The target was an ABM domain-containing protein from Comamonadaceae, and the site of interest was a patch formed by two helical stretches and the loops beside them. The binder was a nanobody of 120 residues. Every structure and every verdict on binding below came from computation, and none was checked by experiment.

Target sequence: MREALQTLETHTRTEVGCLEFTFFQALSNPDAFVLIETFSSQEALDLHMRLPHTQAFFKAQLVIGVDVESLG

Starting nanobody: QVQLQESGGGLVQAGGSLRLSCAASGRTDSIMYMAWFRQTPGKEREFVAAIYLSVDSTLYADSVKGRLTISRGNAKNTVSLQMNVLKPDDTAVYYCAALVIEYNRPYRYWGQGTQVTVSS

Residues are numbered sequentially along each chain, without an antibody numbering scheme. One side of the target's site ran from helical Thr7, Thr10, His11 and Thr14 into a loop of Glu15, Val16 and Gly17. The other held Ser41, Glu43, Ala44, Leu47 and the stretch from Arg50 to His53.

Each step made two swaps in the binder and was compared with the running best. At first that was the starting nanobody, which could not be placed on the target with confidence, so its residues had no dependable contacts.

Step 1 swapped tyrosine 52 to leucine in CDR2 and asparagine 104 to threonine in CDR3. The pair came out behind in the prediction and was dropped. Exchanging an aromatic ring for a shorter aliphatic group and an amide for a hydroxyl left the placement uncertain, with no contacts to explain the loss.

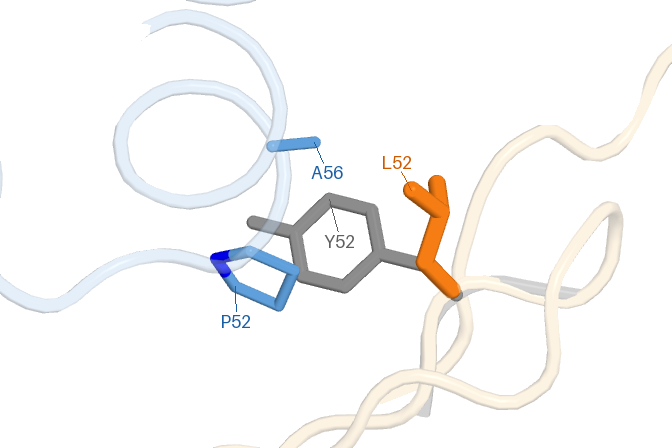
Tyrosine 52 to leucine near target Pro52 and Ala56, with the old binder laid onto the new pose; in close-ups the old side chain is gray, the new one orange and the target's residues blue. Dashes in these pictures mark polar contacts in a single prediction; the text follows the consensus of the predictions, so the two can differ.

Step 2 stayed within CDR2, changing tyrosine 52 to phenylalanine and serine 54 to tyrosine. This was predicted to be damaging. Position 52 kept its ring but lost its hydroxyl, and position 54 gained considerable bulk, yet no reliable binding mode emerged.

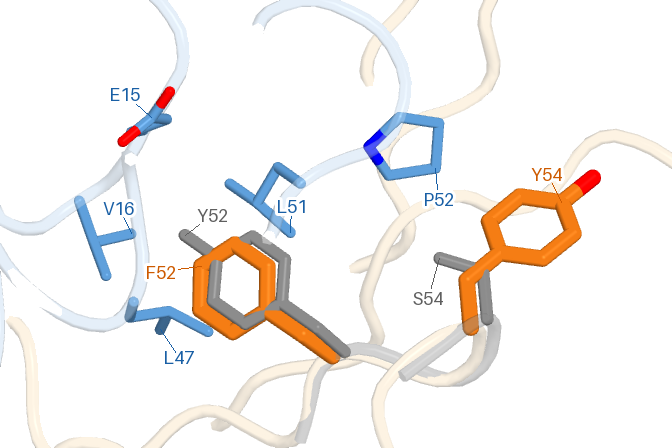
Tyrosine 52 to phenylalanine and serine 54 to tyrosine, with target Glu15, Val16, Leu47, Leu51 and Pro52.

Step 3 put two positive charges into CDR2, through serine 54 to arginine and leucine 59 to lysine. The variant fell behind the start in the prediction. Although the site had acidic residues, the added charge did not settle the nanobody against them.

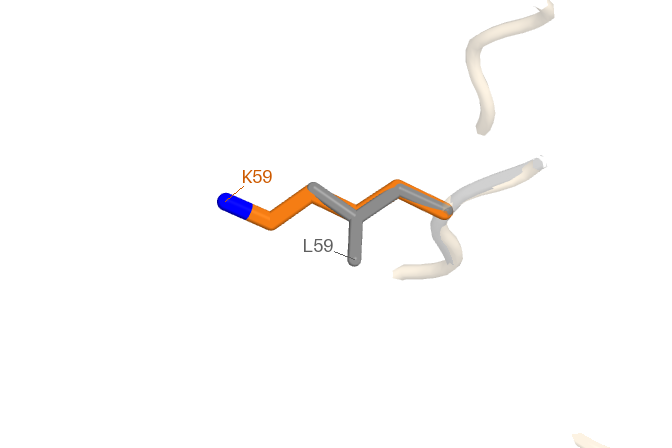
Leucine 59 to lysine, with the old binder laid onto the new pose and no target residue near enough to draw.

Step 4 combined tyrosine 52 to leucine with serine 54 to valine, making CDR2 more aliphatic. The combination was predicted to destabilize the complex, and its position stayed uncertain. Leucine at 52 had now lost with two different partners, which cast suspicion on it without isolating it.

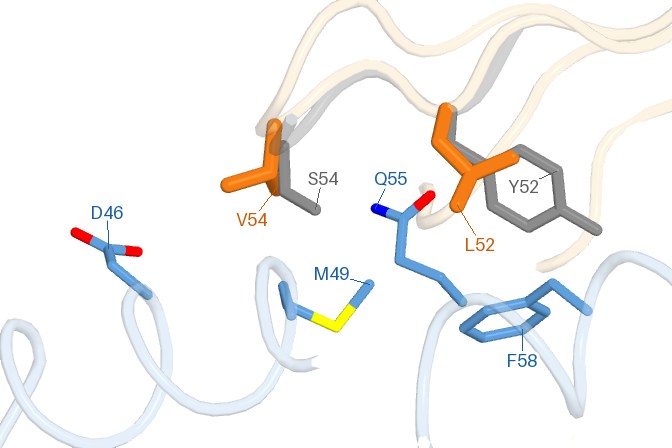
Tyrosine 52 to leucine and serine 54 to valine near target Asp46, Met49, Gln55 and Phe58, with the old binder laid onto the new pose.

In step 5, tyrosine 52 to phenylalanine was paired with asparagine 104 to lysine. The prediction put this variant behind as well. Without a trustworthy placement, the missing hydroxyl and the new charge in CDR3 were equally possible causes.

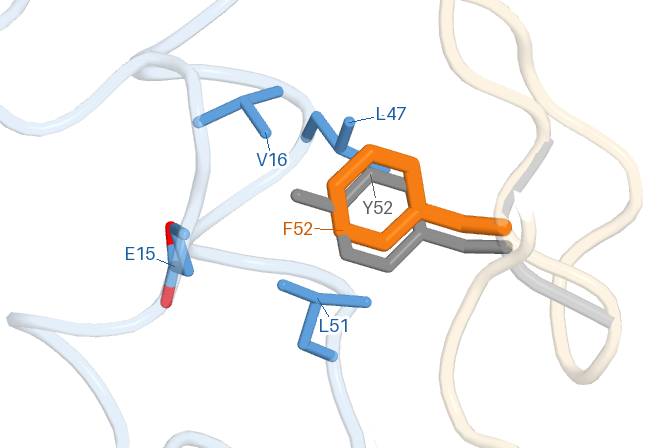
Tyrosine 52 to phenylalanine, with target Glu15, Val16, Leu47 and Leu51.

Step 6 changed tyrosine 52 to valine and, in CDR3, isoleucine 101 to methionine. These swaps were predicted to be damaging. Both left hydrophobic side chains, one much smaller and the other more flexible, but there was still no dependable interface in which to judge them.

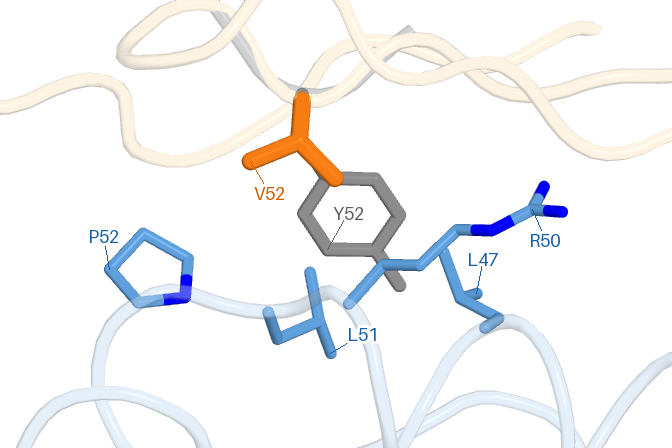
Tyrosine 52 to valine near target Leu47, Arg50, Leu51 and Pro52, with the old binder laid onto the new pose.

Step 7 took serine 57 to phenylalanine in CDR2 and leucine 99 to asparagine in CDR3. The design came out behind in the prediction. One loop gained a hydrophobic group as the other lost one, and the docking remained too doubtful to say which mattered.

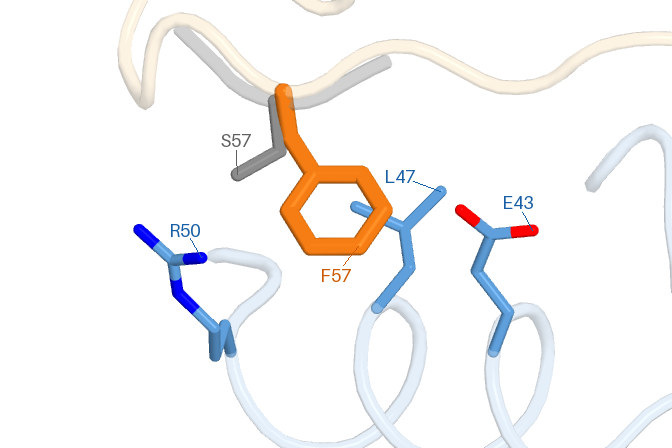
Serine 57 to phenylalanine, with target Glu43, Leu47 and Arg50.

Step 8 made CDR2 more polar, with tyrosine 52 to glutamine and valine 55 to lysine. It was predicted to destabilize the complex and gave no credible binding mode. The starting nanobody remained the running best.

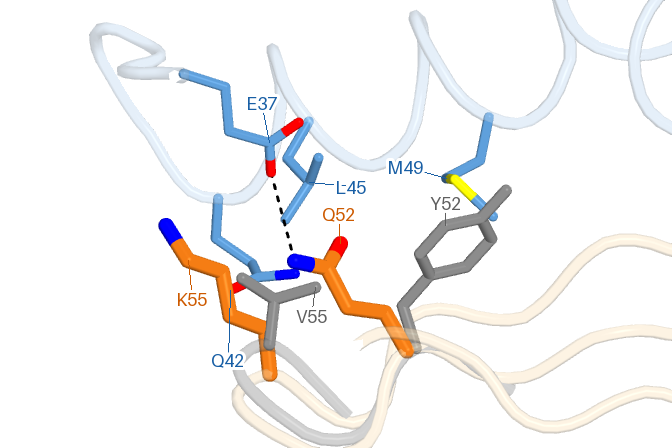
Tyrosine 52 to glutamine and valine 55 to lysine near target Glu37, Gln42, Leu45 and Met49, with the old binder laid onto the new pose.

Step 9 enlarged two side chains, swapping tyrosine 33 to tryptophan in CDR1 and valine 55 to isoleucine in CDR2. Neither old residue had a known partner. The pair was predicted to be advantageous, and both swaps entered the running best.

The nanobody now docked with confidence. Its Trp33 made a hydrogen bond to the backbone of target Thr14 and lay against Val16, while its Ile55 rested on target Arg50, Leu51 and Pro52. Tryptophan offers both a broad ring and an NH donor, a plausible match for a backbone carbonyl beside a valine. Isoleucine probably reached further than valine across the nonpolar surface opposite. The credit belonged to the two together.

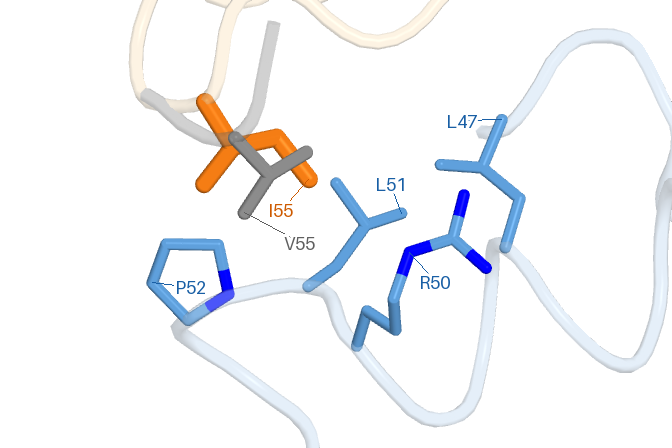
Valine 55 to isoleucine, with target Leu47, Arg50, Leu51 and Pro52.

Step 10 changed tryptophan 33 to valine and leucine 99 to asparagine. The tryptophan had engaged target Thr14 and Val16, and the leucine had also leaned on Thr14. The variant came out far behind in the prediction and was discarded. Confidence in its placement vanished. Valine could supply neither the ring nor its hydrogen bond, a likely cause, although the polar Asn99 had now appeared in two losing designs and may have contributed.

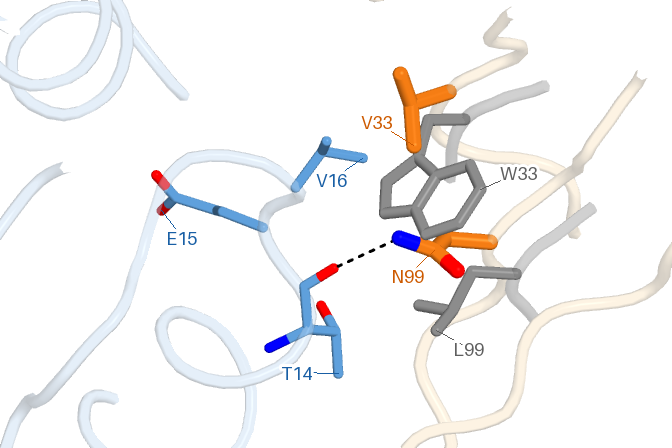
Tryptophan 33 to valine and leucine 99 to asparagine, with target Thr14, Glu15 and Val16.

Step 11 swapped serine 57 to glycine and, in CDR3, arginine 105 to isoleucine. The serine had only grazed target Leu47 and Arg50, and the arginine had no lasting contact. Together the swaps were predicted to stabilize the complex, and both were carried forward.

Gly57 grazed the same two residues and Ile105 found no steady partner, so their own contacts did not explain the gain. Nearby, however, binder Ser54 began to press on target Pro52. Glycine allows backbone angles that other residues resist and may have let CDR2 settle, though an indirect effect of Ile105 was also possible.

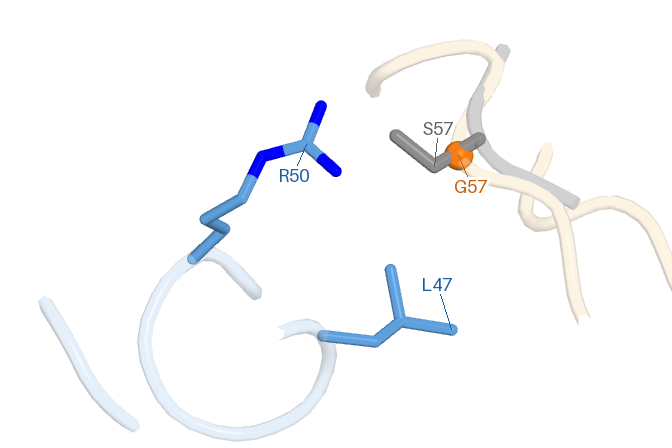
Serine 57 to glycine, with target Leu47 and Arg50.

Step 12 tried tryptophan 33 to phenylalanine with isoleucine 55 to glutamine. Trp33 had held the Thr14 backbone and covered Val16 on the target, and Ile55 had lain on Arg50 and Leu51. The change was predicted to be severely damaging, and the running best stood.

The variant had no reliable placement. Phenylalanine is aromatic but cannot donate a conventional hydrogen bond, and glutamine brought a polar amide to a largely nonpolar contact. Either could have been responsible, since both positions changed in step 9 were altered at once.

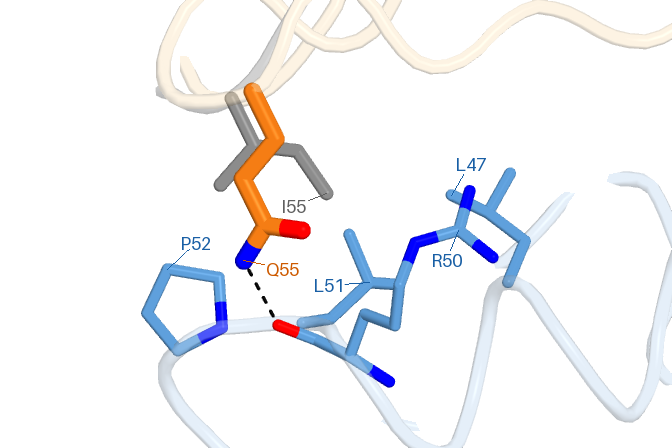
Isoleucine 55 to glutamine, with target Leu47, Arg50, Leu51 and Pro52.

Step 13 made the swaps tyrosine 52 to arginine and glycine 57 to serine. The tyrosine had nestled against target Glu15, Leu47 and Leu51 and hydrogen-bonded to the backbone of Val16, whereas the glycine had only brushed Leu47 and Arg50. The prediction placed this design far behind, and it was set aside.

The well-defined docking was lost. Serine at 57 had been compatible with it in step 9, which made Arg52 the likelier cause. Tyrosine apparently bridged the two sides of the site with a rigid ring and a hydrogen bond, something a flexible, charged chain would struggle to copy. That reading also fitted the earlier losses with leucine, valine, phenylalanine and glutamine, though each came with a second swap.

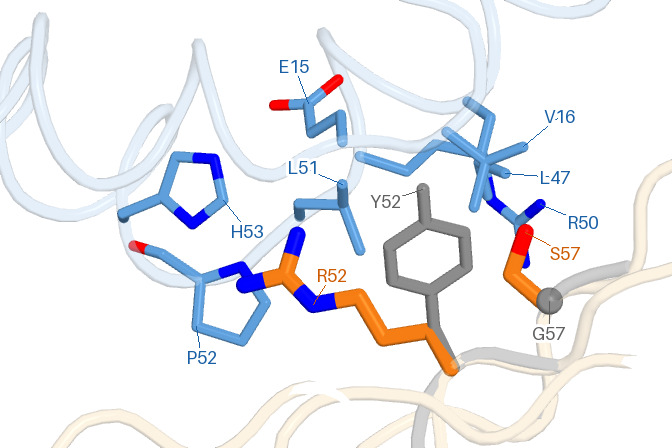
Tyrosine 52 to arginine and glycine 57 to serine, laid onto the earlier design's pose, with target Glu15, Val16, Leu47, Arg50, Leu51, Pro52 and His53.

Step 14 changed glycine 57 to phenylalanine and asparagine 104 to serine. Gly57 had sat at the edge of contact with target Leu47 and Arg50, and Asn104 had rested on Thr10. The pair was predicted to destabilize the complex greatly and was not kept.

Again the nanobody could not be placed reliably. A ring at 57 may have crowded the target helix or distorted CDR2, consistent with step 7. The shorter Ser104 may also have given up the contact with Thr10, and the two effects could not be separated.

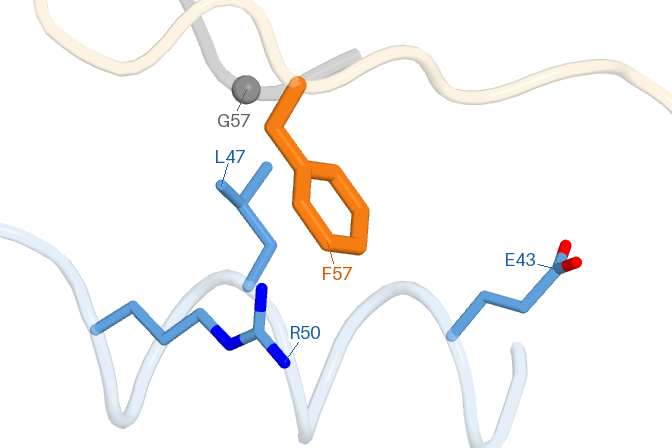
Glycine 57 to phenylalanine, with target Glu43, Leu47 and Arg50.

Step 15 trimmed CDR3, with leucine 99 to alanine and tyrosine 103 to glycine. The leucine had lain against target Thr14, and the tyrosine had made no persistent contact. This design came out far ahead in the prediction and became the running best.

Ala99 only just reached Thr14, and Gly103 had no steady partner. The new contacts appeared in CDR1, where binder Met32 now lay on target His11, Thr14 and Glu15, while binder Ala50 lost touch with Val16. Removing bulk from CDR3 probably let the nanobody shift and bring Met32 onto the helix, though neither swap was tested alone. Position 99 evidently did not need a large side chain, so any harm from asparagine there more likely came from its polarity or shape.

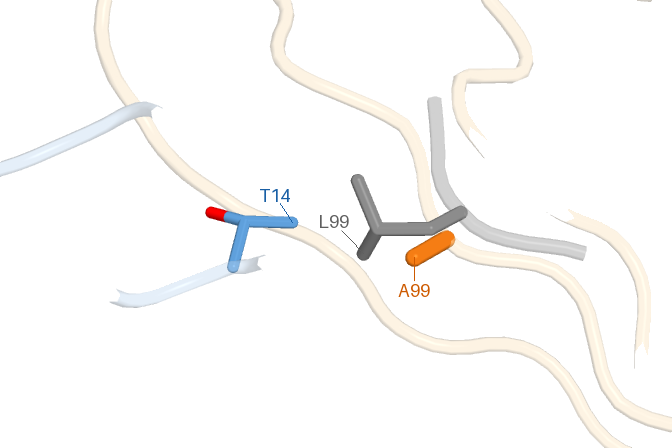
Leucine 99 to alanine, with target Thr14.

Step 16 swapped methionine 32 to leucine and leucine 59 to methionine. Met32 had spread across target His11, Thr14, Glu15 and His53, and Leu59 had covered Glu43, Ala44 and Leu47. The exchange was predicted to be damaging, and neither swap was kept.

Leu32 retained only Thr14. Met59 kept the leucine's partners and added Val16 and Gly17. The loss at 32 probably outweighed that extra reach, with branched leucine unable to follow the surface as the longer, unbranched methionine had.

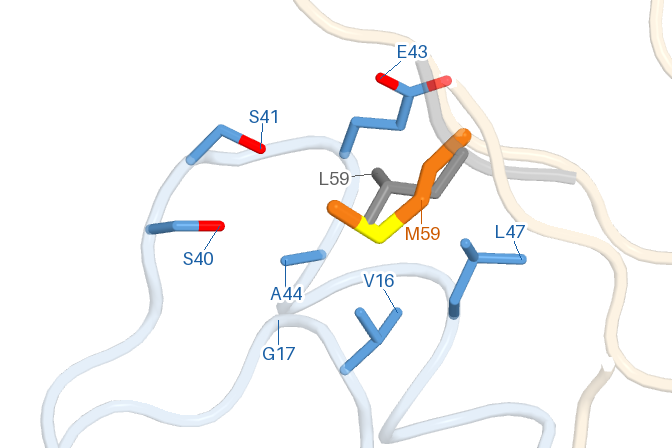
Leucine 59 to methionine, with target Val16, Gly17, Ser40, Ser41, Glu43, Ala44 and Leu47.

The best design overall was therefore that of step 15, carrying Trp33, Ile55, Gly57, Ala99, Gly103 and Ile105. It had a confidently modelled interface and came out far ahead of the start in the prediction.

Its sequence: QVQLQESGGGLVQAGGSLRLSCAASGRTDSIMWMAWFRQTPGKEREFVAAIYLSIDGTLYADSVKGRLTISRGNAKNTVSLQMNVLKPDDTAVYYCAAAVIEGNIPYRYWGQGTQVTVSS

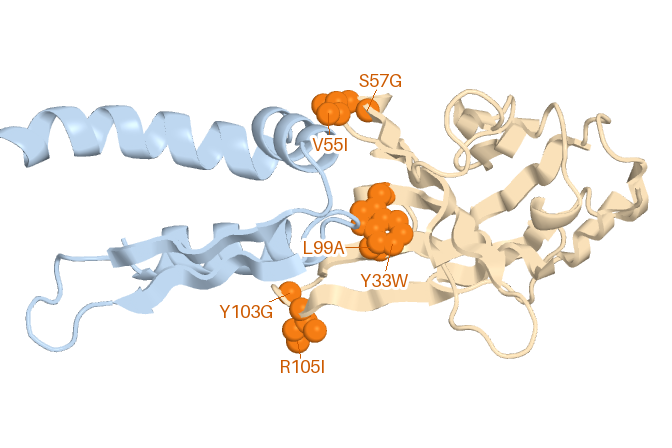
The whole final complex, with the target pale blue, the binder pale orange and the side chains that differ from the start as orange spheres.

The predictions favored a binder that surrounded target Val16 with aromatic side chains and hydrogen-bonded to the nearby backbone. Binder Trp33 bonded to Thr14 and binder Tyr52 to Val16, while framework Phe37 and Phe47 added further cover over that valine. On the target's first helix, the favored partners were a long, flexible Met32 over His11 and Thr14, with Ile101, Asn104 and Pro106 lying along the stretch from Thr10 to Thr14. Across the site, hydrophobic binder Ile55 suited Arg50 and Leu51, Leu59 covered Glu43, Ala44 and Leu47, and small Ser54 met Pro52. Framework Lys65 added a salt bridge to target Glu43.

The predictions also favored small residues at binder positions 57, 99 and 103, where making room seemed to help other residues reach the target. They argued against replacing Trp33, Tyr52 or Met32, against polar or charged side chains at 55 and 59, and against bulky ones at 54 and 57. Because every swap was tested with a partner, these preferences were firmer for the combinations than for any single residue.